Redesigning a minibinder for YbaZ

The target was the O(6)-alkylguanine repair protein YbaZ from Thiothrix.

Target sequence: MAKLSKTARIYAVVQQIPVSCVATYGDIAKLAGLPRHARLVGYALHALPANSELPWYRVVNSQGQLSLGKLSPAGAAEQYERLTSEGVTFTSQGRVPLKHYRWQPHPLAWEAFILNL

Starting binder sequence: MEEEEEKEKEELIKLAKEIVKVYREFRKAFAKVAENGGKNKEDEKKYDELKEYLDKLFDRFFALFIKNGLSPSEILKLFREVQ

This is the structural model for those sequences.
Amino acid sequence: MAKLSKTARIYAVVQQIPVSCVATYGDIAKLAGLPRHARLVGYALHALPANSELPWYRVVNSQGQLSLGKLSPAGAAEQYERLTSEGVTFTSQGRVPLKHYRWQPHPLAWEAFILNL
Amino acid sequence: MEEEEEKEKEELIKLAKEIVKVYREFRKAFAKVAENGGKNKEDEKKYDELKEYLDKLFDRFFALFIKNGLSPSEILKLFREVQ
């Protein structure tokens, strides 16, 4: 039984992405108990206030592309800067190599986490 | 060599300007989706189309920026200048 709204669940999942790791919009939706609702993740990130401390910049699309995370045309440039400062190395095509950086939480620990939201 | 770099810097500026322009339309499309709670399919289609176009623009932009060895601060400055 979820005690949080869909948006609050999405934010709770995003908060758990470790430094130097990334997750796709689909990953966040699935981990938030909202499979097939990757668009809702996009909406939730767009709704973040400009001064949010949530690690929105660790969310990328399924191709590892930087995209419109939270805010502005410069938002993707900020995303690049923050990921680079955390040690993420981009491909020559400007993408995050998901093989190396994709967050893979332990399934049983994550199921316990999501049940207590 | 220097001529090629100058052409690519000009393309980066053009892409940044187009990104800013399309982003303004994207914000309007998102506002409509937010007002309707995501229940209007025409509004969602417009949002998806603009997002797809922006993804293409950013893909080209970041490929050029990486190729030309630009720093994050240079890119942030570029976006401030074209707004």

Every gain, loss or lack of effect described here was estimated by computer rather than measured, as was every structure.

The first design made three swaps in the binder: Tyr23 to Trp, Ile66 to Lys and Leu76 to Met. Tyr23, in helix 1, had rested on the target's Leu68, Leu71, Ser72 and Pro73, hydrogen bonding to the backbone there. Ile66, in helix 2, had touched target Tyr80 and Gly94, and Leu76, in helix 3, target Ala77. Computed binding went down sharply. The binder could not be placed reliably, and no single swap could be blamed.

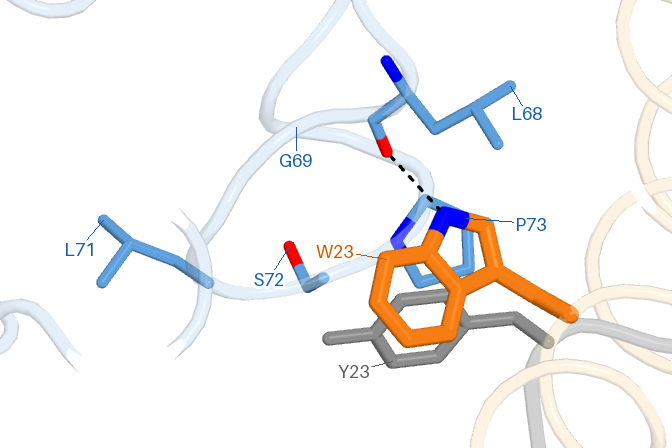
Binder Tyr23 to Trp, with the old side chain gray, the new one orange, and target residues including Leu68, Leu71 and Pro73 blue. In every panel, a dashed line is a polar contact in that particular model; the text follows the consensus of the predictions, so the two can differ.

Again from the starting sequence came Ile66 to Trp and Leu76 to His, replacing the aliphatic side chains that met target Tyr80 and Ala77. This design ranked worse. Its placement was uncertain, so the idea that rings fitted poorly at one or both sites remained a guess.

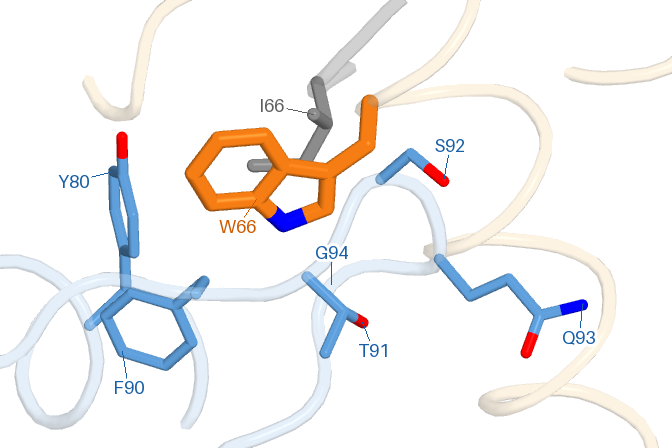
Binder Ile66 to Trp beside target Tyr80, Phe90 and Gly94.

The next design combined Tyr23 to Ser with two swaps in helix 2, Phe58 to Val and Phe65 to Arg. The tyrosine had lain along the target's loop around Leu71, Phe58 against target Leu68 and Ala76, and Phe65 against target Tyr80. The result was a far poorer predicted binder, with no dependable bound structure. Perhaps losing three aromatic rings at once cost too much packing.

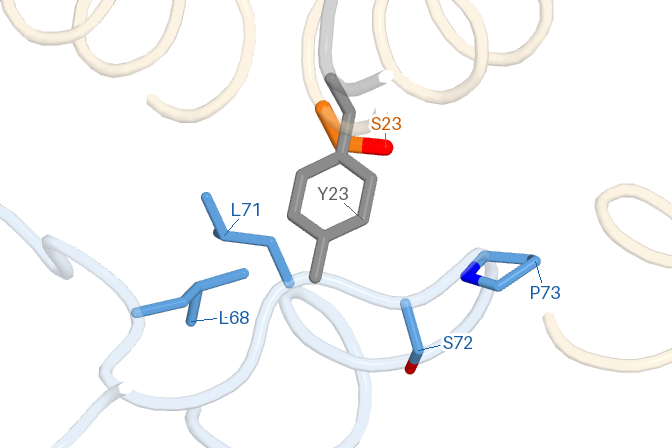
Binder Tyr23 to Ser near target Leu68, Leu71, Ser72 and Pro73.

Then Phe58 to Val was paired with Val82 to Leu. The first removed the ring lying on target Leu68 and Ala76, while the second changed a helix 3 residue with no lasting target contact. Computed binding went up, and this became the running best. Val58 touched only target Ala76, and Leu82 stayed off the interface. Binder Gln83 now reached target Pro73, while binder Phe26 left target Leu68 and binder Glu44 lost its salt bridge to target Arg39. The smaller valine may have let the helices settle differently, though neither swap was tested alone.

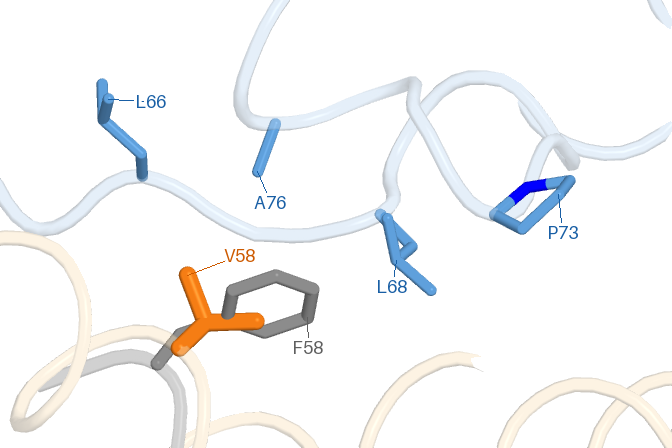
Binder Phe58 to Val among target Leu66, Leu68, Pro73 and Ala76.

On that background came Tyr23 to Trp, Tyr47 to Arg and Leu76 to Ala. Tyr23 had still hydrogen bonded to the backbone of target Leu71. Tyr47, in helix 2, had leaned on target Tyr43 and His46, hydrogen bonding to the histidine, and Leu76 had met target Ala77 and Glu78. By the score, this design was far inferior. No trustworthy arrangement emerged. Both designs containing Trp23 had now fared badly, which suggested crowding without proving it.

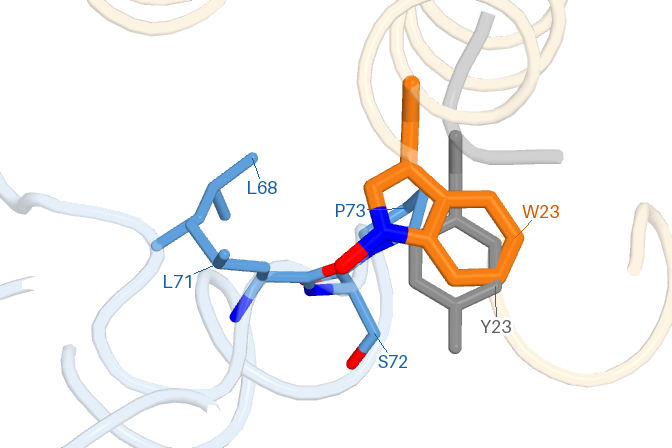
Binder Tyr23 to Trp alongside target Leu68, Leu71, Ser72 and Pro73.

A single swap followed, Gly38 to Leu, in a binder loop that position 38 had not linked steadily to the target. It was predicted to destabilize the complex. Yet Leu38 reached target Tyr43, binder Phe30 gained target Ala47, and binder Glu44 recovered its salt bridge, while binder Leu76 lost target Glu78. These contacts did not explain the decline. Possibly the loop needed a backbone shape that glycine adopts more easily.

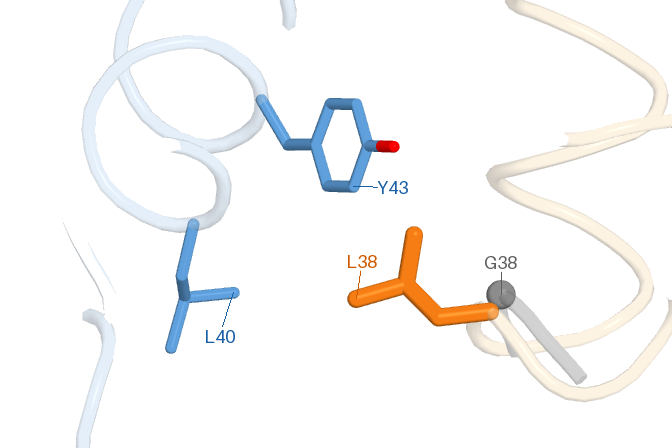
Binder Gly38 to Leu near target Leu40 and Tyr43.

Next were Lys41 to Glu and Asp55 to Gly, both in helix 2. Lys41 had no regular partner on the target, and Asp55 had only grazed target Ser67. The design ranked far below the running best. It yielded no reliable picture of the interface to show why.

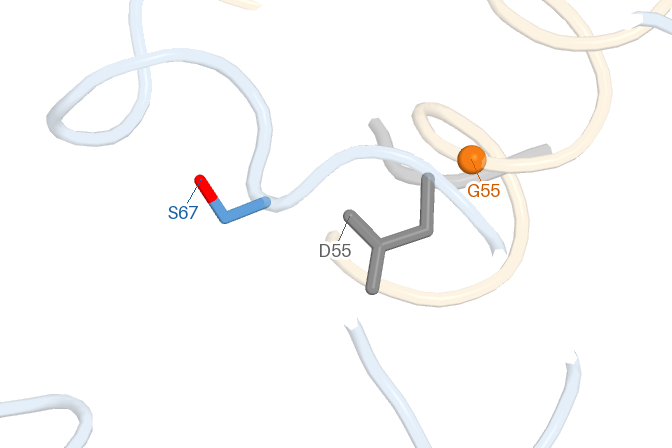
Binder Asp55 to Gly beside target Ser67.

Asp55 to Gly was then made alone, removing the same side chain from beside target Ser67. Computed binding again went down steeply, and the binder's position was unresolved. So the glycine was enough to do the damage in this background. Since the aspartate touched so little, glycine's tendency to loosen a helix was one plausible cause.

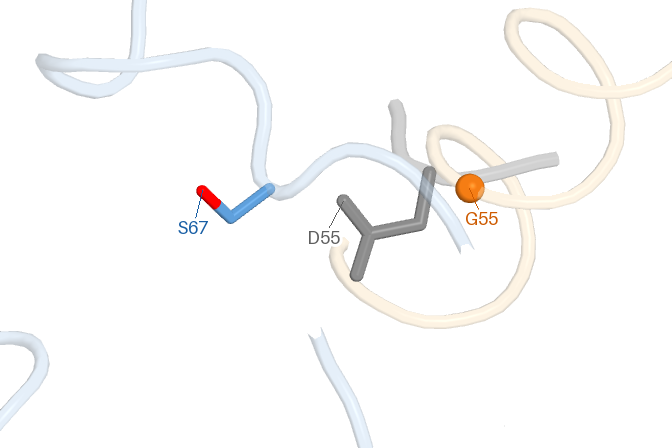
Binder Asp55 to Gly, shown with target Ser67.

One helical turn along came Asp59 to Ser. The aspartate had pressed against target Gln65, hydrogen bonded to it, and formed a salt bridge with target Arg95. The design ranked about level with the running best and was not kept. Serine preserved the interactions with Gln65 but lost the bridge, while binder Glu44 paired with target Arg39 and binder Val58 met target Leu66. Either the lost bridge mattered little or those gains offset it.

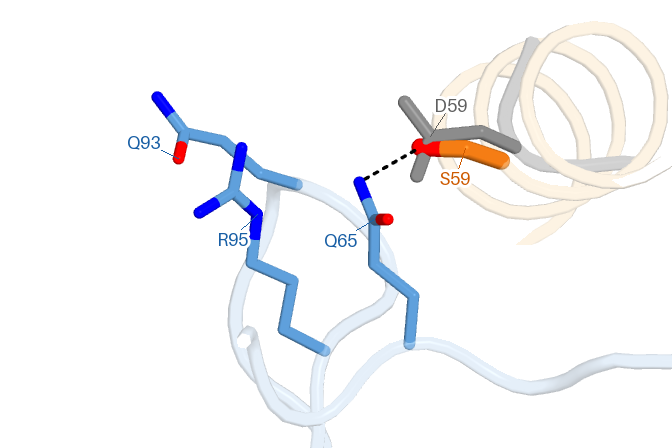
Binder Asp59 to Ser with target Gln65, Gln93 and Arg95.

The following design carried Phe30 to Asn and Pro72 to Trp. Phe30, in helix 1, had sat against target Tyr43 and His46, and Pro72, in helix 3, against target Tyr80 and Glu81. Together they were predicted to destabilize the complex severely. Asn30 hydrogen bonded to the backbone of target Tyr43, and Trp72 covered target Ala76, Ala77 and Tyr80. But the binder shifted, and its Tyr47 lost hold of target His46. The new contacts apparently could not replace the original aromatic packing.

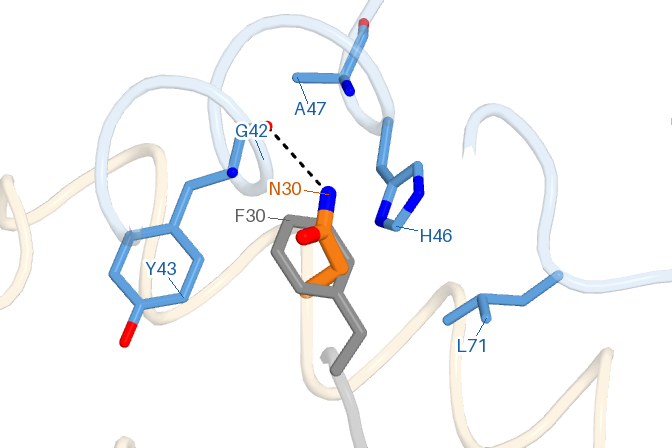
Binder Phe30 to Asn near target Tyr43, His46 and Ala47.

Phe30 to His, by itself, put a different ring in the place facing target Tyr43 and His46. This was a much poorer predicted binder, and it found no convincing seat on the target. Histidine is smaller and more polar than phenylalanine, so the site probably needed a large hydrophobic surface.

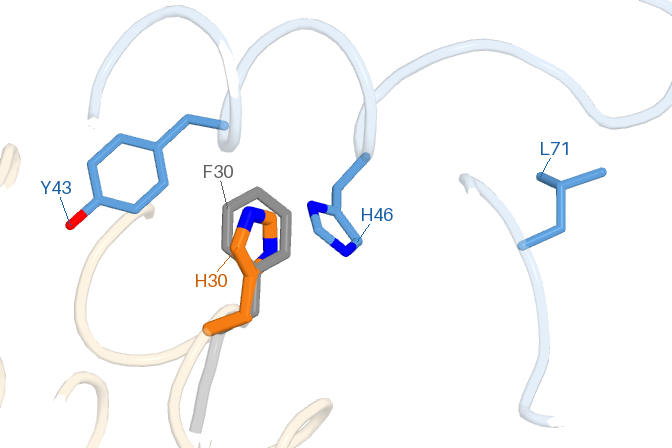
Binder Phe30 to His with target Tyr43, His46 and Leu71.

Then came Phe30 to Leu, Val58 to Thr and Phe62 to Ala. Phe30 had met that same pair of target rings, Val58 had touched target Ala76, and Phe62, in helix 2, had spanned target Leu66, Ala76, Ala77 and Tyr80. The design ranked far worse, and its contacts could not be assigned with confidence. Each swap reduced hydrophobic surface, a likely cost that could not be divided among them.

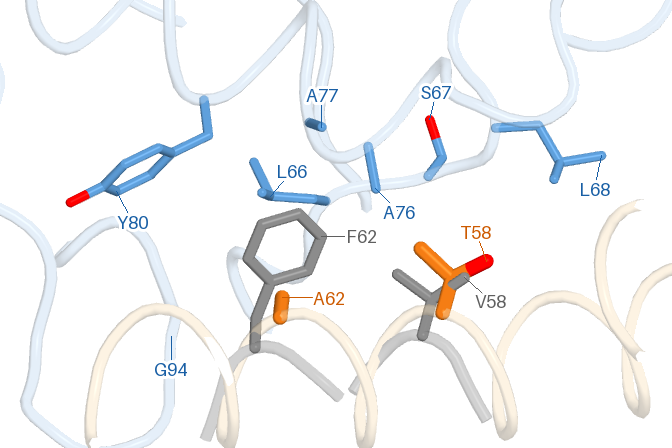
Binder Phe62 to Ala and Val58 to Thr among target Leu66, Leu68, Ala76 and Tyr80.

Another design joined Ile66 to Gln with Leu76 to Val. In the running best, Ile66 lay against target Tyr80 and Ser92, and Leu76 against target Ala77 and Glu78. Computed binding went down a long way. Gln66 hydrogen bonded to target Tyr80 and the backbone of target Thr91, while Val76 retained only Ala77. Polar groups must shed water to form such bonds, so these may have been a poor exchange for nonpolar packing.

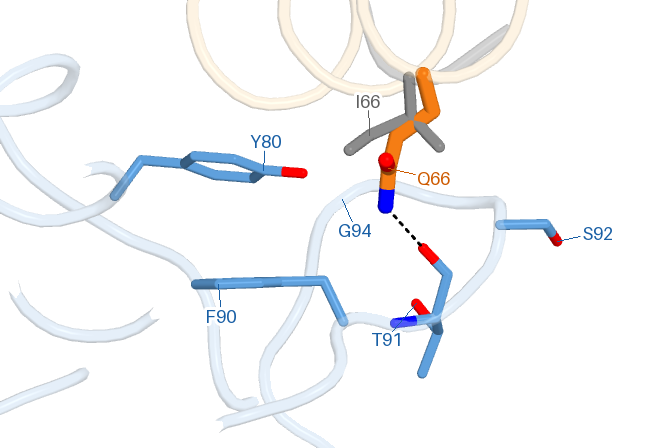
Binder Ile66 to Gln beside target Tyr80, Thr91 and Ser92.

Three swaps in helix 2 followed: Lys45 to Glu, Asp55 to Gly and Asp59 to Ser. Lys45 had made no persistent contact, Asp55 had brushed target Ser67, and Asp59 had engaged target Gln65 and Arg95. The combination was superior by the score and became the running best. Glu45 remained off the interface, Gly55 skimmed target Gln65 and Leu68, and Ser59 touched Gln65 and hydrogen bonded to the backbone of target Gln93. In helix 1, binder Ile19 and Val20 gained target Pro73, and binder Arg27 bonded to the backbone of target Leu71, although binder Phe62, Phe65 and Phe79 gave up some packing.

Alone, the glycine had been very harmful and the serine neutral, so their effects evidently depended on context. Perhaps a more pliable helix, with altered charges around it, let the binder settle closer at helix 1.

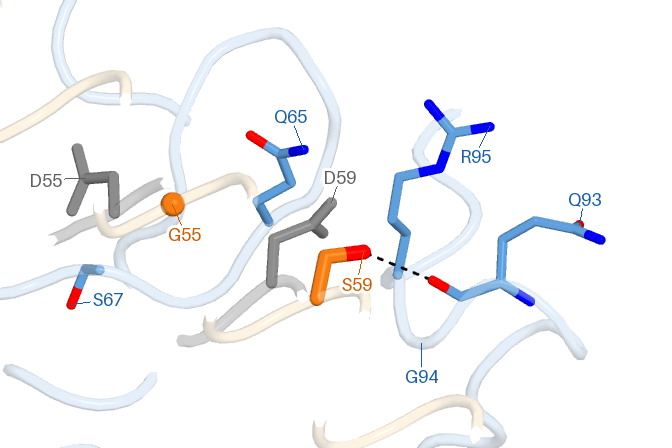
Binder Asp59 to Ser and Asp55 to Gly near target Gln65, Ser67, Gln93 and Arg95.

To this were added Val33 to Ile in helix 1, and Leu54 to Gly and Ala63 to Phe in helix 2. The old residues had touched target Tyr43, Leu68 and Gln93, respectively. A far poorer predicted binder resulted. Ile33 kept its partner and Phe63 added target Ser92, but Gly54 scarcely reached Leu68, and binder Val20 and Val58 lost target Pro73 and Leu66. Removing the leucine while creating adjacent glycines in a helix was a likely liability, though it was not isolated.

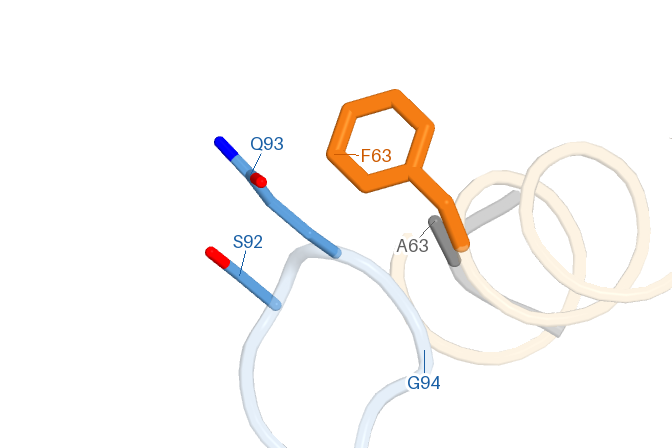
Binder Ala63 to Phe beside target Ser92, Gln93 and Gly94.

Ser59 to Ala changed the residue that touched target Gln65 and bonded to the backbone of target Gln93. Computed binding hardly moved, and the running best kept its serine. Alanine held on to Gln65 without the hydrogen bond, suggesting that the bond contributed little.

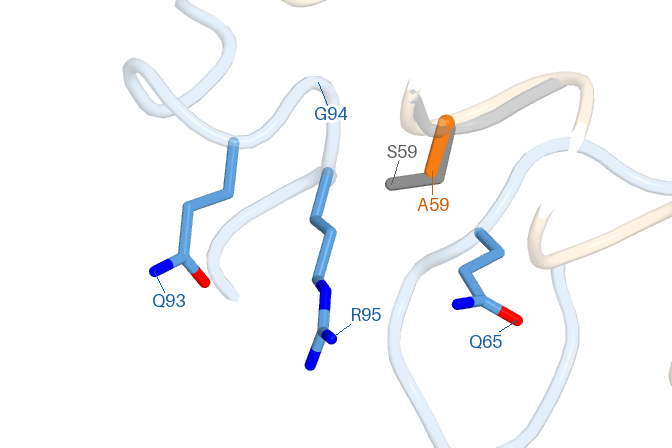
Binder Ser59 to Ala with target Gln65, Gln93 and Arg95.

Tyr23 to Ser was then made on its own. The tyrosine had covered target Leu68, Leu71, Ser72 and Pro73, with a hydrogen bond to the Ser72 backbone. This design ranked better and took over as the running best. Ser23 touched only target Pro73, so contacts alone did not account for the gain. With neighboring binder residues now gripping this region, a small side chain may have eased the fit. The same swap had earlier appeared in a much worse design, but with other swaps and on a different background.

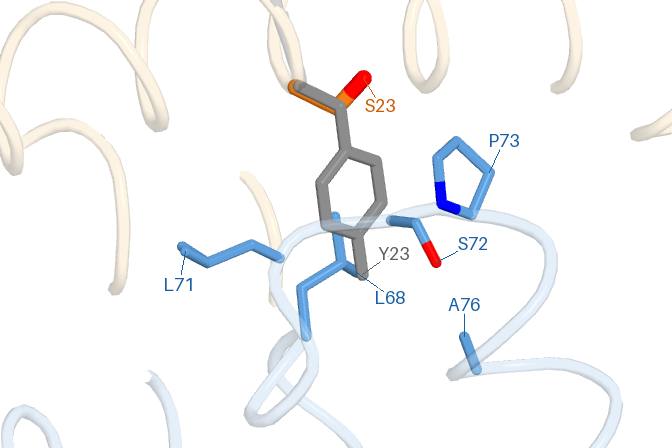
Binder Tyr23 to Ser among target Leu68, Leu71, Ser72 and Pro73.

Lys41 to Glu was next paired with Lys56 to Ser, both in helix 2. Lys41 had lacked a stable target contact, and Lys56 had only just reached target Gln65. The score left this design roughly tied with the running best, and it was not adopted. Both positions stayed peripheral, which probably explained their tolerance, and a new hydrogen bond from binder Glu44 to target Tyr43 brought no clear benefit.

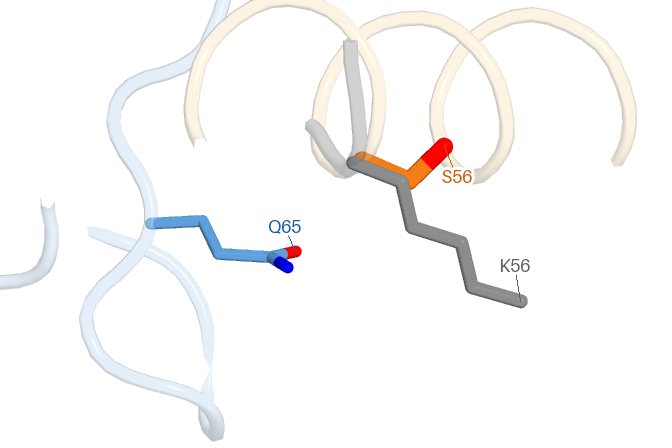
Binder Lys56 to Ser beside target Gln65.

The best design overall therefore carried Tyr23 to Ser, Lys45 to Glu, Asp55 to Gly, Phe58 to Val, Asp59 to Ser and Val82 to Leu. It ranked far better than the start, and its interface was predicted with confidence.

Final binder sequence: MEEEEEKEKEELIKLAKEIVKVSREFRKAFAKVAENGGKNKEDEEKYDELKEYLGKLVSRFFALFIKNGLSPSEILKLFRELQ

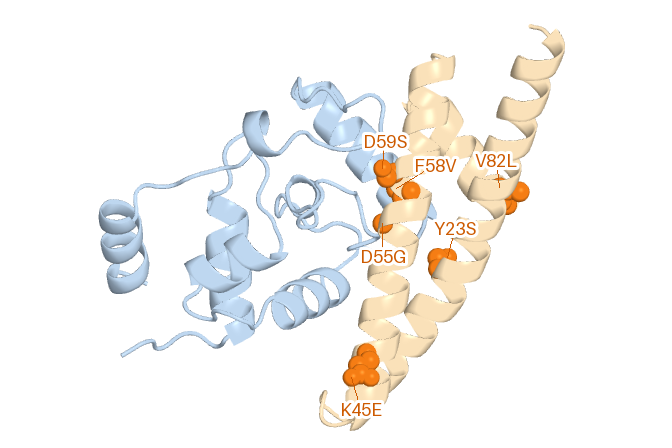
The whole final complex, with the target pale blue, the binder pale orange, and side chains that differ from the start as orange spheres.

So what did this target want from a binder? At the target's Tyr43 and His46, the predictions favored large, mostly nonpolar rings, supplied by binder Phe30 and Tyr47, with the clearest evidence for Phe30. Nearby, the binder's acidic Glu44 and Asp48 paired with target Arg39. Across target Leu66, Leu68, Ala76, Ala77 and Tyr80, the favored designs kept hydrophobic side chains at binder Leu54, Phe62, Ile66, Pro72 and Leu76, although these were only ever changed in combinations.

Elsewhere, the predictions favored smaller residues. Serine suited binder position 23 once Ile19, Val20 and Arg27 engaged the target around its Leu71 and Pro73. Valine served at binder position 58, and either serine or alanine at 59.

The predictions argued against polar replacements at binder positions 30 and 66, against leucine in place of the loop's Gly38 and, less directly, against tryptophan at 23 and glycine at 54. Glycine at 55 was favored only in the company of binder Glu45 and Ser59. Above all, they favored preserving the main hydrophobic contacts over trading them for new hydrogen bonds.